Mutating a nanobody against a Nostocales monooxygenase

The target is a monooxygenase from the cyanobacterial order Nostocales, and the sequence used here may be a single domain of it.

Target sequence: MGLKLLQINFPFNGPWGNEMAQAYSELAHKLSETPGLLCKIWIENPNYGETGGIYLFEDTSSLDTFLTEHITRLKSFGIENISAKQFDVNEQLTQITGEKLNWGTFSS

The binder is a nanobody of 125 residues, with this starting sequence: QVQLQESGGGLVQAGGSLRLSCAASGRTSTLQILGWFRQAPGKEREFVATILSKNDFTYYTDSVKGRFTISRDNAKNTVYLQMNSLKPDDTAVYYCAASSLMTWELDDENKYSYWGQGTQVTVSS

Co-folded model of the target and the binder:
């Protein structure tokens, strides 16, 4: 059972930056209670009109459960052209390059 | 702060139409969702329709789909509810509601922070 990464991107019309943080703070708090989710890096690019997240999960089962629910939810809000990709994390290499982010707390 | 004021309610015969308006004022640029709820006498308030301010996506309760249309005019900070093919069961006080917080539960009244005073719609048979 190794760490799993979910990458999600989709077109987005805003809000951005501080306005996004304010508008999405309640959803972020709810997201933090997601079973098996270790971290979400919220990503945004106003110049391309795109947002999404990089999600780190402790196992495949947790990722699959979340992904099924989340894609359905995004679509039900009119979000289209969703890119969702799953990856295994190469933990040995990531440990070497992850010291500044204290990566060892995820893989120990 | 956001203030919401409904208008356009009234008495109409079954099969008729009405258009409700909700004028928003104050810090309206932060609004993420705007919608309509209604409350019939002796009943709990129920969700009718919501529009997402950023992409204009709309969501309706089943009993009004195909008959009601929510829309908005950004320049006027106004949300509309066009109600067609009205039935006596549509009789209620209609409330405009909004929030600056995005939520997955668009039909949950507890997710809406700002409310208007309501406008009465009466549909006679």
């Amino acid at each position: 059972m190794g760490l799993k990464l979910l990458q999600i991107n989709f077109p987005f019309n805003g809000p951005w930056g501080n306005e996004m943080a304010q508008a999405y703070s309640e959803l972020a708090h709810k997201l933090s209670e997601t079973p098996g989710l270790l971290c979400k890096i919220w990503i945004e690019n106003p110049n391309y009109g795109e947002t999404g997240g990089i999600y780190l999960f402790e196992d495949t089962s947790s990722l699959d459960t979340f992904l099924t629910e989340h894609i359905t939810r995004l679509k039900s809000f009119g979000i289209e052209n969703i890119s969702a990709k799953q990856f295994d994390v190469n933990e040995q290499l990531t440990q070497i390059t992850g010291e500044k982010l204290n990566w060892g707390t995820f893989s120990s | 702060q956001v203030q919401l004021q409904e208008s356009g309610g009234g008495l109409v015969q079954a099969g008729g139409s009405l258009r409700l308006s909700c004028a928003a004022s104050g810090r309206t640029s932060t609004l993420q969702i705007l919608g309509w709820f209604r409350q019939a006498p002796g009943k709990e308030r129920e969700f009718v329709a919501t529009i997402l301010s950023k992409n204009d996506f709309t969501y309706y309760t089943d009993s009004v789909k195909g008959r009601f249309t929510i829309s908005r005019d950004n320049a006027k900070n106004t949300v509309y509810l066009q109600m067609n093919s009205l039935k006596p069961d549509d009789t209620a006080v209609y409330y405009c509601a909004a929030s600056s917080l995005m939520t997955w539960e668009l039909d949950d009244e507890n997710k809406y922070s700002y409310w208007g005073q309501g406008t009465q719609v009466t549909v006679s048979s």

Numbering runs sequentially along each chain, without an antibody numbering scheme. The site on the target comprises a helical stretch from Gln22 to Leu31, another helical stretch bearing Arg73, Ser76 and Phe77, and the loop residues Phe12 to Pro15, Gly78 and Ile79. The nanobody meets it mainly through its CDR2 and CDR3 loops.

All structures here are computed, so every effect on binding is a prediction rather than a measurement. Each variant is made from the baseline, the best design up to that point, and compared with it.

1. Is it true that F57H, in CDR2, would leave binding unaffected? No, binding is predicted to rise. The binder's Phe57 rests against the target's Ser76, Phe77 and Gly78. Histidine stays against Phe77 and Gly78 and adds a hydrogen bond to the Ser76 backbone, while the binder's Trp104 gains contact with the target's Leu31. Backbone groups at the end of a helix often lack partners, so a polar ring plausibly suits this spot better than a hydrocarbon one. F57H joins the baseline.

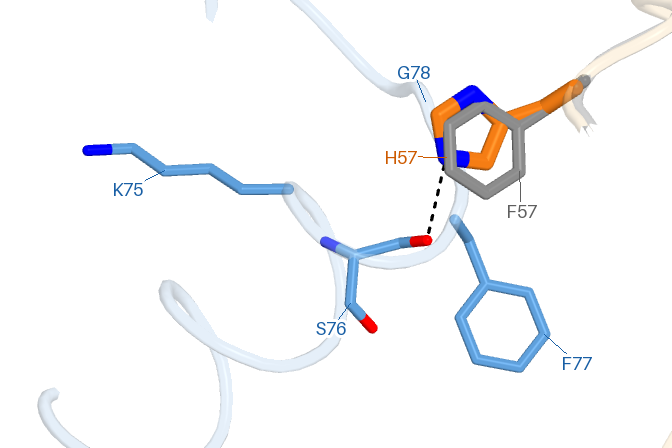
F57H beside the target's Lys75, Ser76, Phe77 and Gly78, with the old side chain in gray, the new one in orange and target residues in blue. Here and below, any dashes link polar atoms that lie close in one sampled model; the text counts only contacts that most of the models share.

2. Does T103W, in CDR3, hurt binding? No, it is modeled as essentially neutral. The binder's Thr103 only grazes the target's Leu27 and Phe77, whereas tryptophan lies against Glu26. A large ring evidently fits, but leaning on a charged side chain may offer little reward. The baseline keeps threonine.

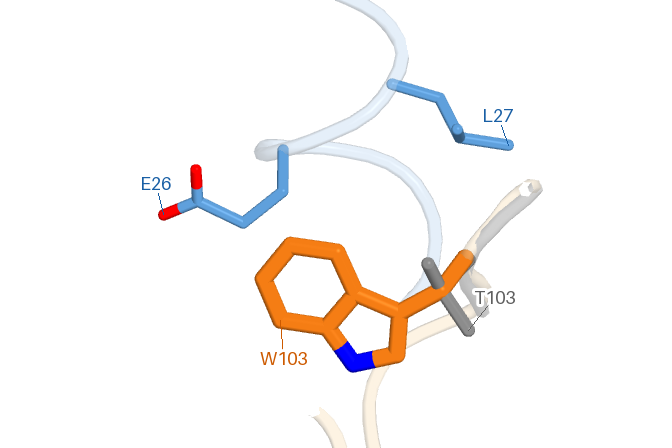
T103W with the target's Glu26 and Leu27.

3. Is the L106F variant better, worse or the same as the baseline? Its predicted binding is worse. At this CDR3 position, leucine and phenylalanine both touch the target's Phe77, so the contacts do not explain the loss. Perhaps the larger, rigid ring fits less comfortably. Leu106 stays.

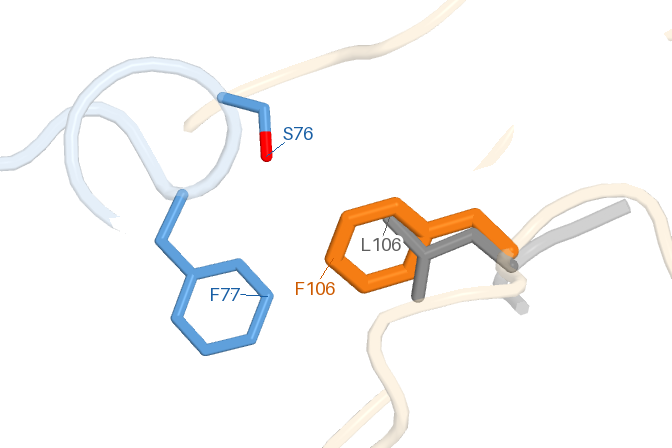
L106F with the target's Ser76 and Phe77.

4. Does S113N sacrifice binding strength? No, computed strength is preserved. Neither serine nor asparagine at this CDR3 position makes lasting contact with the target, which probably explains why exchanging one small polar residue for another matters so little. The mutation is not carried forward.

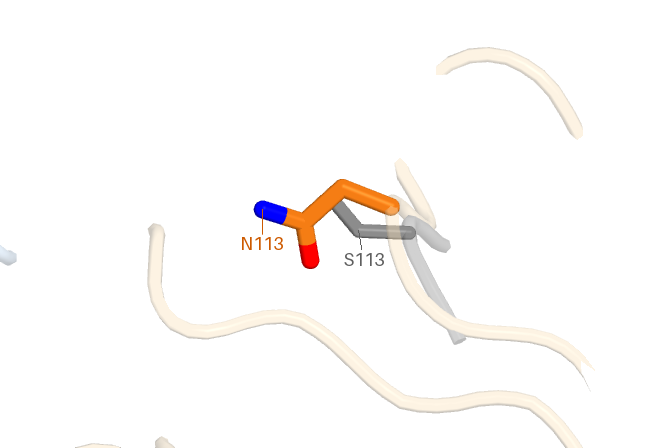
S113N, with no target residue near enough to be drawn.

5. Does H57N leave the binder's affinity intact? Yes, predicted affinity is intact. Like histidine, asparagine in this CDR2 position hydrogen-bonds to the backbone of the target's Ser76 and sits against Phe77 and Gly78. Together with the phenylalanine comparison, this suggests that the polar group matters more than the ring. His57 remains in the baseline.

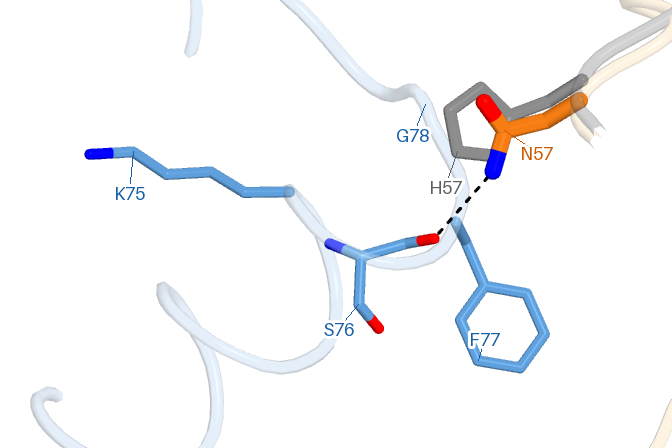
H57N with the target's Lys75, Ser76, Phe77 and Gly78.

6. Would E105K, in CDR3, leave binding unaffected? No, modeled binding drops sharply. The binder's Glu105 forms a salt bridge with the target's Lys30, while lysine finds no stable partner and is presumably repelled by the like charge. Other contacts shift too: the binder's His57 loses its hold on the target's Ser76 and Phe77, and its Leu101 leaves Ala23. New hydrogen bonds from the binder's Tyr59 to the target's Lys75 and Gly78 backbone do not make up the difference. Glu105 is retained.

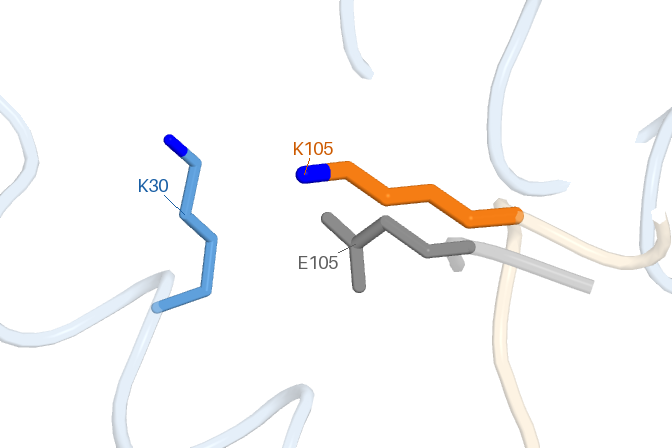
E105K with the target's Lys30.

7. Does M102P, also in CDR3, hurt binding? Yes, predicted binding suffers badly. The binder's Met102 makes a backbone-to-backbone hydrogen bond with the target's Ala23 and nestles among Tyr24, Leu27 and Phe77. With proline, the binder cannot be placed reliably, so its new contacts are unknown. Proline removes the long, flexible side chain, lacks a backbone NH and constrains the loop, and any of these could contribute. The baseline is unchanged.

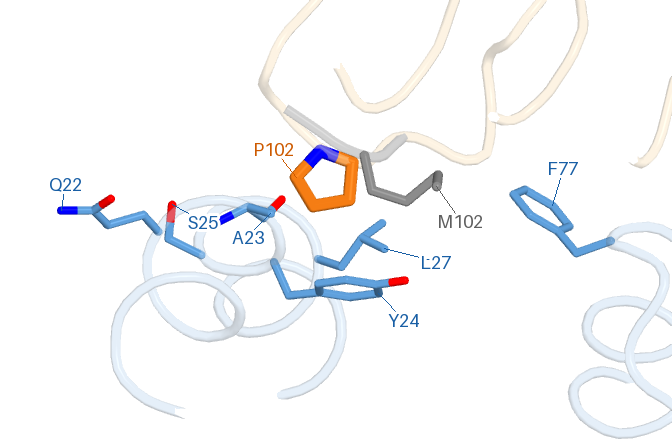
M102P laid onto the earlier design's pose, with the target's Gln22, Ala23, Tyr24, Ser25, Leu27 and Phe77.

8. Is the W104I variant better, worse or the same for binding? It is predicted to be far worse. In CDR3, the binder's Trp104 spans both helical stretches of the target, touching Leu27, Lys30, Leu31, Arg73 and Phe77. The isoleucine variant yields no trustworthy arrangement of the complex. Isoleucine is hydrophobic too, but probably too small to cover the surface that the broad indole ring does. Trp104 stays.

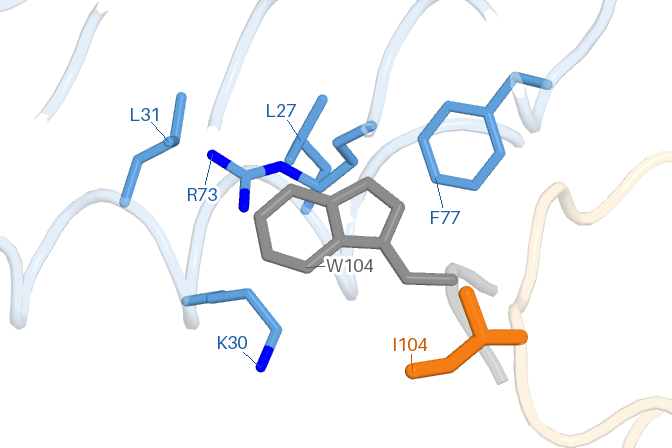
W104I with the target's Leu27, Lys30, Leu31, Arg73 and Phe77.

9. Does Y59P, in CDR2, sacrifice binding strength? Yes, computed strength falls. The binder's Tyr59 lies against the target's Ser76 and hydrogen-bonds to the backbone of Ser76 and Phe77. Proline keeps no consistent contact, and the binder's Trp104 also loses touch with the target's Lys30. Proline has neither the reach nor a hydrogen-bond donor for this helix end, and it may distort the nanobody's own strand. It is set aside.

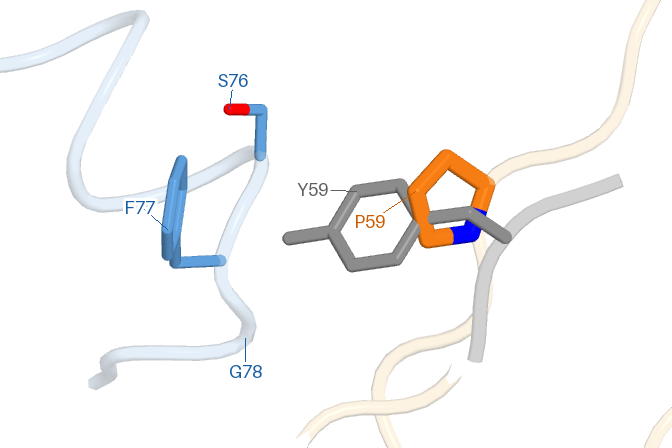
Y59P with the target's Ser76, Phe77 and Gly78.

10. Do Y59R and T103W together leave affinity intact? Predicted affinity actually increases. In place of tyrosine's bonds to the target's Ser76 and Phe77 backbone, the binder's Arg59 hydrogen-bonds to both the backbone and side chain of Ser76, a natural role for a long residue rich in donors. The binder's Trp103 again lies against the target's Glu26. T103W alone is neutral, which hints at arginine, but Y59R is not tested alone, so the gain belongs to the pair. Both enter the baseline.

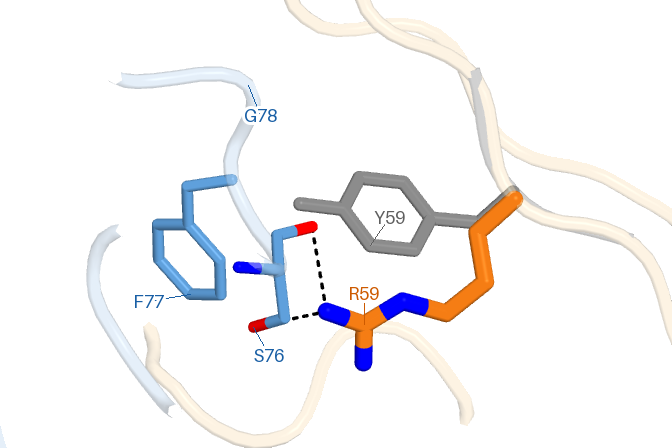
Y59R with the target's Ser76, Phe77 and Gly78.

11. Is it true that N55Q with L101Q would leave binding unaffected? No, binding is expected to drop. In CDR2, Asn55 hydrogen-bonds to the backbone of the target's Phe77, while the longer glutamine turns to Phe12, Asn13 and Gly14. In CDR3, Leu101 touches the target's Ala23, while glutamine bonds to the backbone of Gln22 and Glu26. Among other shifts, the binder's Lys54 loses its backbone bond to the target's Asn13. The new polar contacts apparently do not repay those given up, though neither mutation can be blamed individually. Neither is kept.

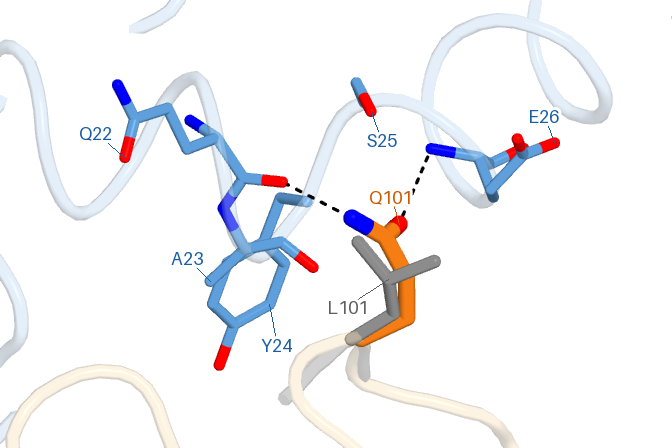
L101Q with the target's Gln22, Ala23, Tyr24, Ser25 and Glu26.

12. Does L52K, in CDR2, hurt binding? Yes, modeled binding suffers greatly. Lysine still touches the target's Phe77, as leucine does, but contacts elsewhere fall away: the binder's Lys54 loses its bond to Asn13, its Arg59 loses the Ser76 side chain, and its Met102 loses Leu27. A charge at this hydrophobic contact is probably costly to bury and unsettles the surrounding fit. Leu52 stays.

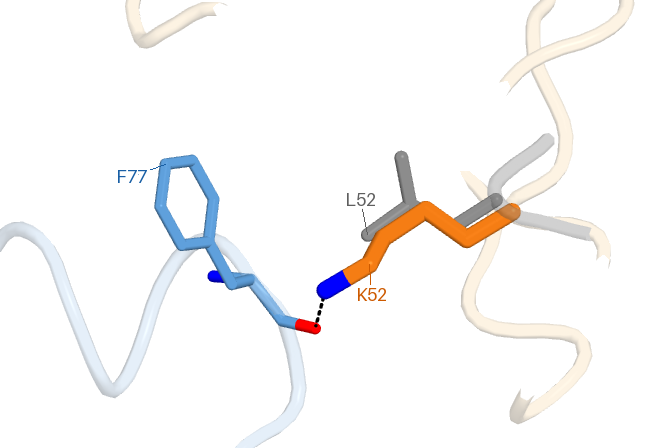
L52K with the target's Phe77.

13. Is the variant with W103T and E109P, both in CDR3, better, worse or the same? Its predicted binding is about the same. The binder's Thr103 only brushes the target's Glu26, Leu27 and Phe77, giving up tryptophan's firmer contact with Glu26, while its Lys111 gains a salt bridge to that glutamate. Binder position 109 has no regular target contact as either glutamate or proline. This fits the view that Trp103 adds little, although the mutations could offset each other. The baseline keeps Trp103 and Glu109.

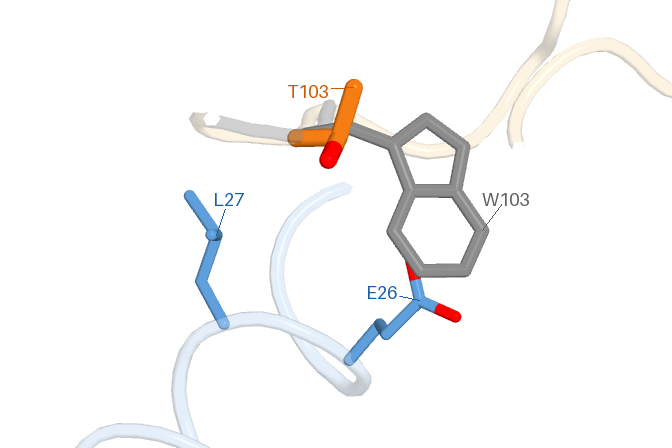
W103T with the target's Glu26 and Leu27.

14. Does K54Y, in CDR2, sacrifice binding strength? No, strength is predicted to hold. The binder's Lys54 touches the target's Pro15 and bonds through its backbone to Asn13. Tyrosine gives up these contacts to lie against Phe12, and the binder's Gln32 loses contact with the target's Pro15. The aromatic contact may roughly balance the losses. The mutation is not adopted.

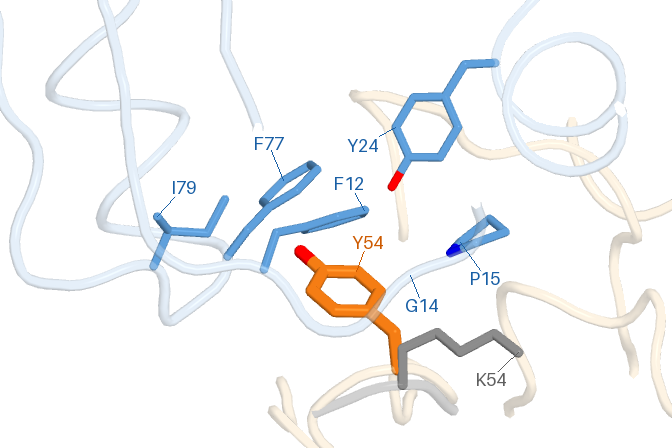
K54Y with the target's Phe12, Gly14, Pro15, Tyr24, Phe77 and Ile79.

15. Does M102L leave affinity intact? No, computed affinity drops steeply. Leucine keeps methionine's backbone bond to the target's Ala23 and its contacts with Tyr24, Leu27 and Phe77, so the local contacts do not explain the result. Elsewhere, the binder's Gln32 leaves the target's Pro15, its Lys54 loses the Asn13 bond, and its Trp104 trades Leu31 for His70. Branched leucine may seat the binder differently from slender, flexible methionine. Met102 is retained.

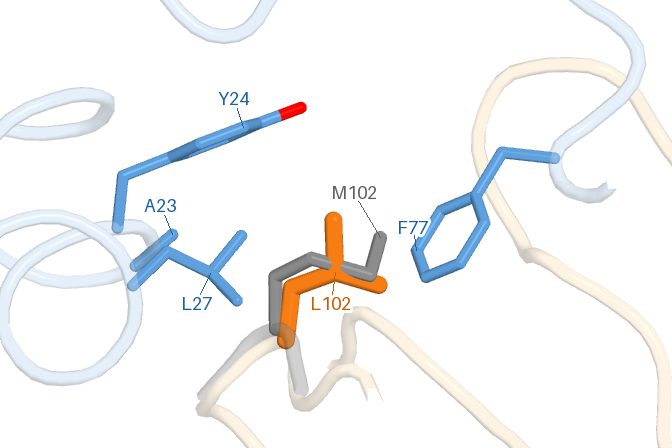
M102L with the target's Ala23, Tyr24, Leu27 and Phe77.

16. Would K54E leave binding unaffected? No, predicted binding rises. Glutamate gives up lysine's contact with the target's Pro15 but keeps the backbone bond to Asn13. It also lies against Phe12 and Asn13 and adds hydrogen bonds to the backbone and side chain of Asn13. Tyrosine reaches Phe12 without a gain, so the likely advantage is a carboxylate that accepts hydrogen bonds from this loop. K54E joins the baseline.

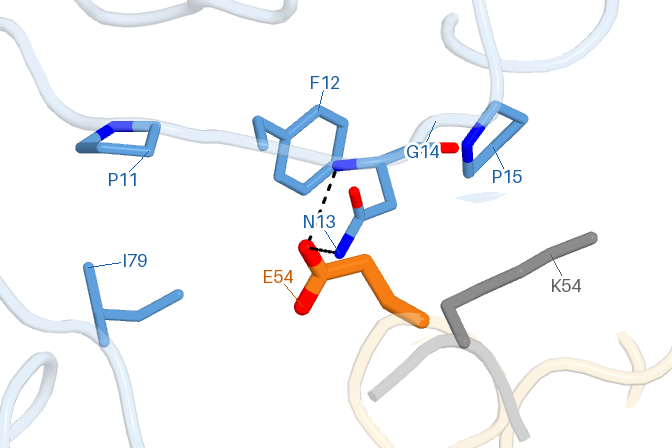
K54E with the target's Pro11, Phe12, Asn13, Gly14, Pro15 and Ile79.

17. Do L52M and N55R, both in CDR2, hurt binding? Yes, modeled binding suffers. The binder's Met52 touches the target's Phe77 just as leucine does. Its Arg55 abandons asparagine's bond to the Phe77 backbone, instead bonding to the Pro11 backbone and lying against Gly78 and Ile79. Both weaker variants that lengthen residue 55 lose its Phe77 bond, which suggests the short reach matters, but each carries a second mutation. The baseline stands.

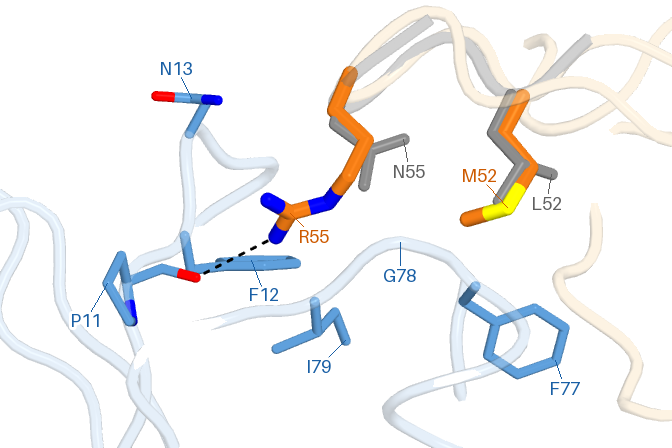
N55R and L52M with the target's Pro11, Phe12, Asn13, Phe77, Gly78 and Ile79.

The best design overall is variant 16, which carries K54E, F57H, Y59R and T103W. It is predicted to bind far better than the start, and its interface is modeled with confidence.

Final sequence: QVQLQESGGGLVQAGGSLRLSCAASGRTSTLQILGWFRQAPGKEREFVATILSENDHTRYTDSVKGRFTISRDNAKNTVYLQMNSLKPDDTAVYYCAASSLMWWELDDENKYSYWGQGTQVTVSS

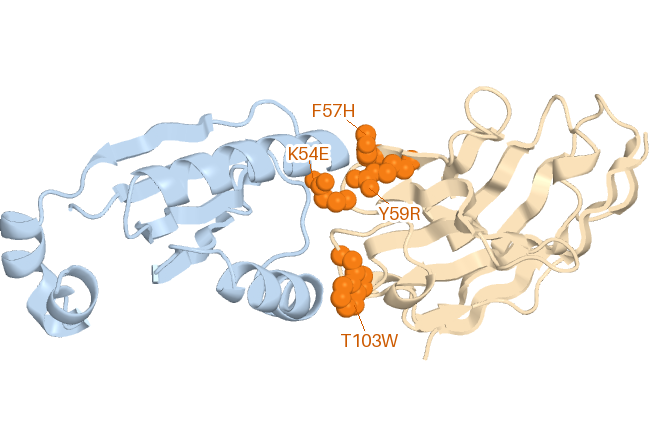
The whole final complex, with the target in pale blue, the binder in pale orange and the side chains that differ from the start as orange spheres.

For this target, the predictions favor a closely fitted hydrophobic center around its Leu27 and Phe77. On the binder, that means flexible methionine at 102, broad tryptophan at 104 and leucines at 52 and 106, with an acidic residue at 105 to meet the target's Lys30.

Around that center, they favor hydrogen bonding from CDR2: glutamate at 54 for the target's Asn13, histidine or asparagine at 57 and probably arginine at 59 for Ser76, and, more tentatively, asparagine at 55 for the Phe77 backbone. Binder positions 103, 109 and 113 appear tolerant of the changes tried. The models argue against lysine at 52 or 105, proline at 59 or 102, and even conservative-looking hydrophobic swaps at 102, 104 and 106, where shape seems to matter as much as hydrophobicity.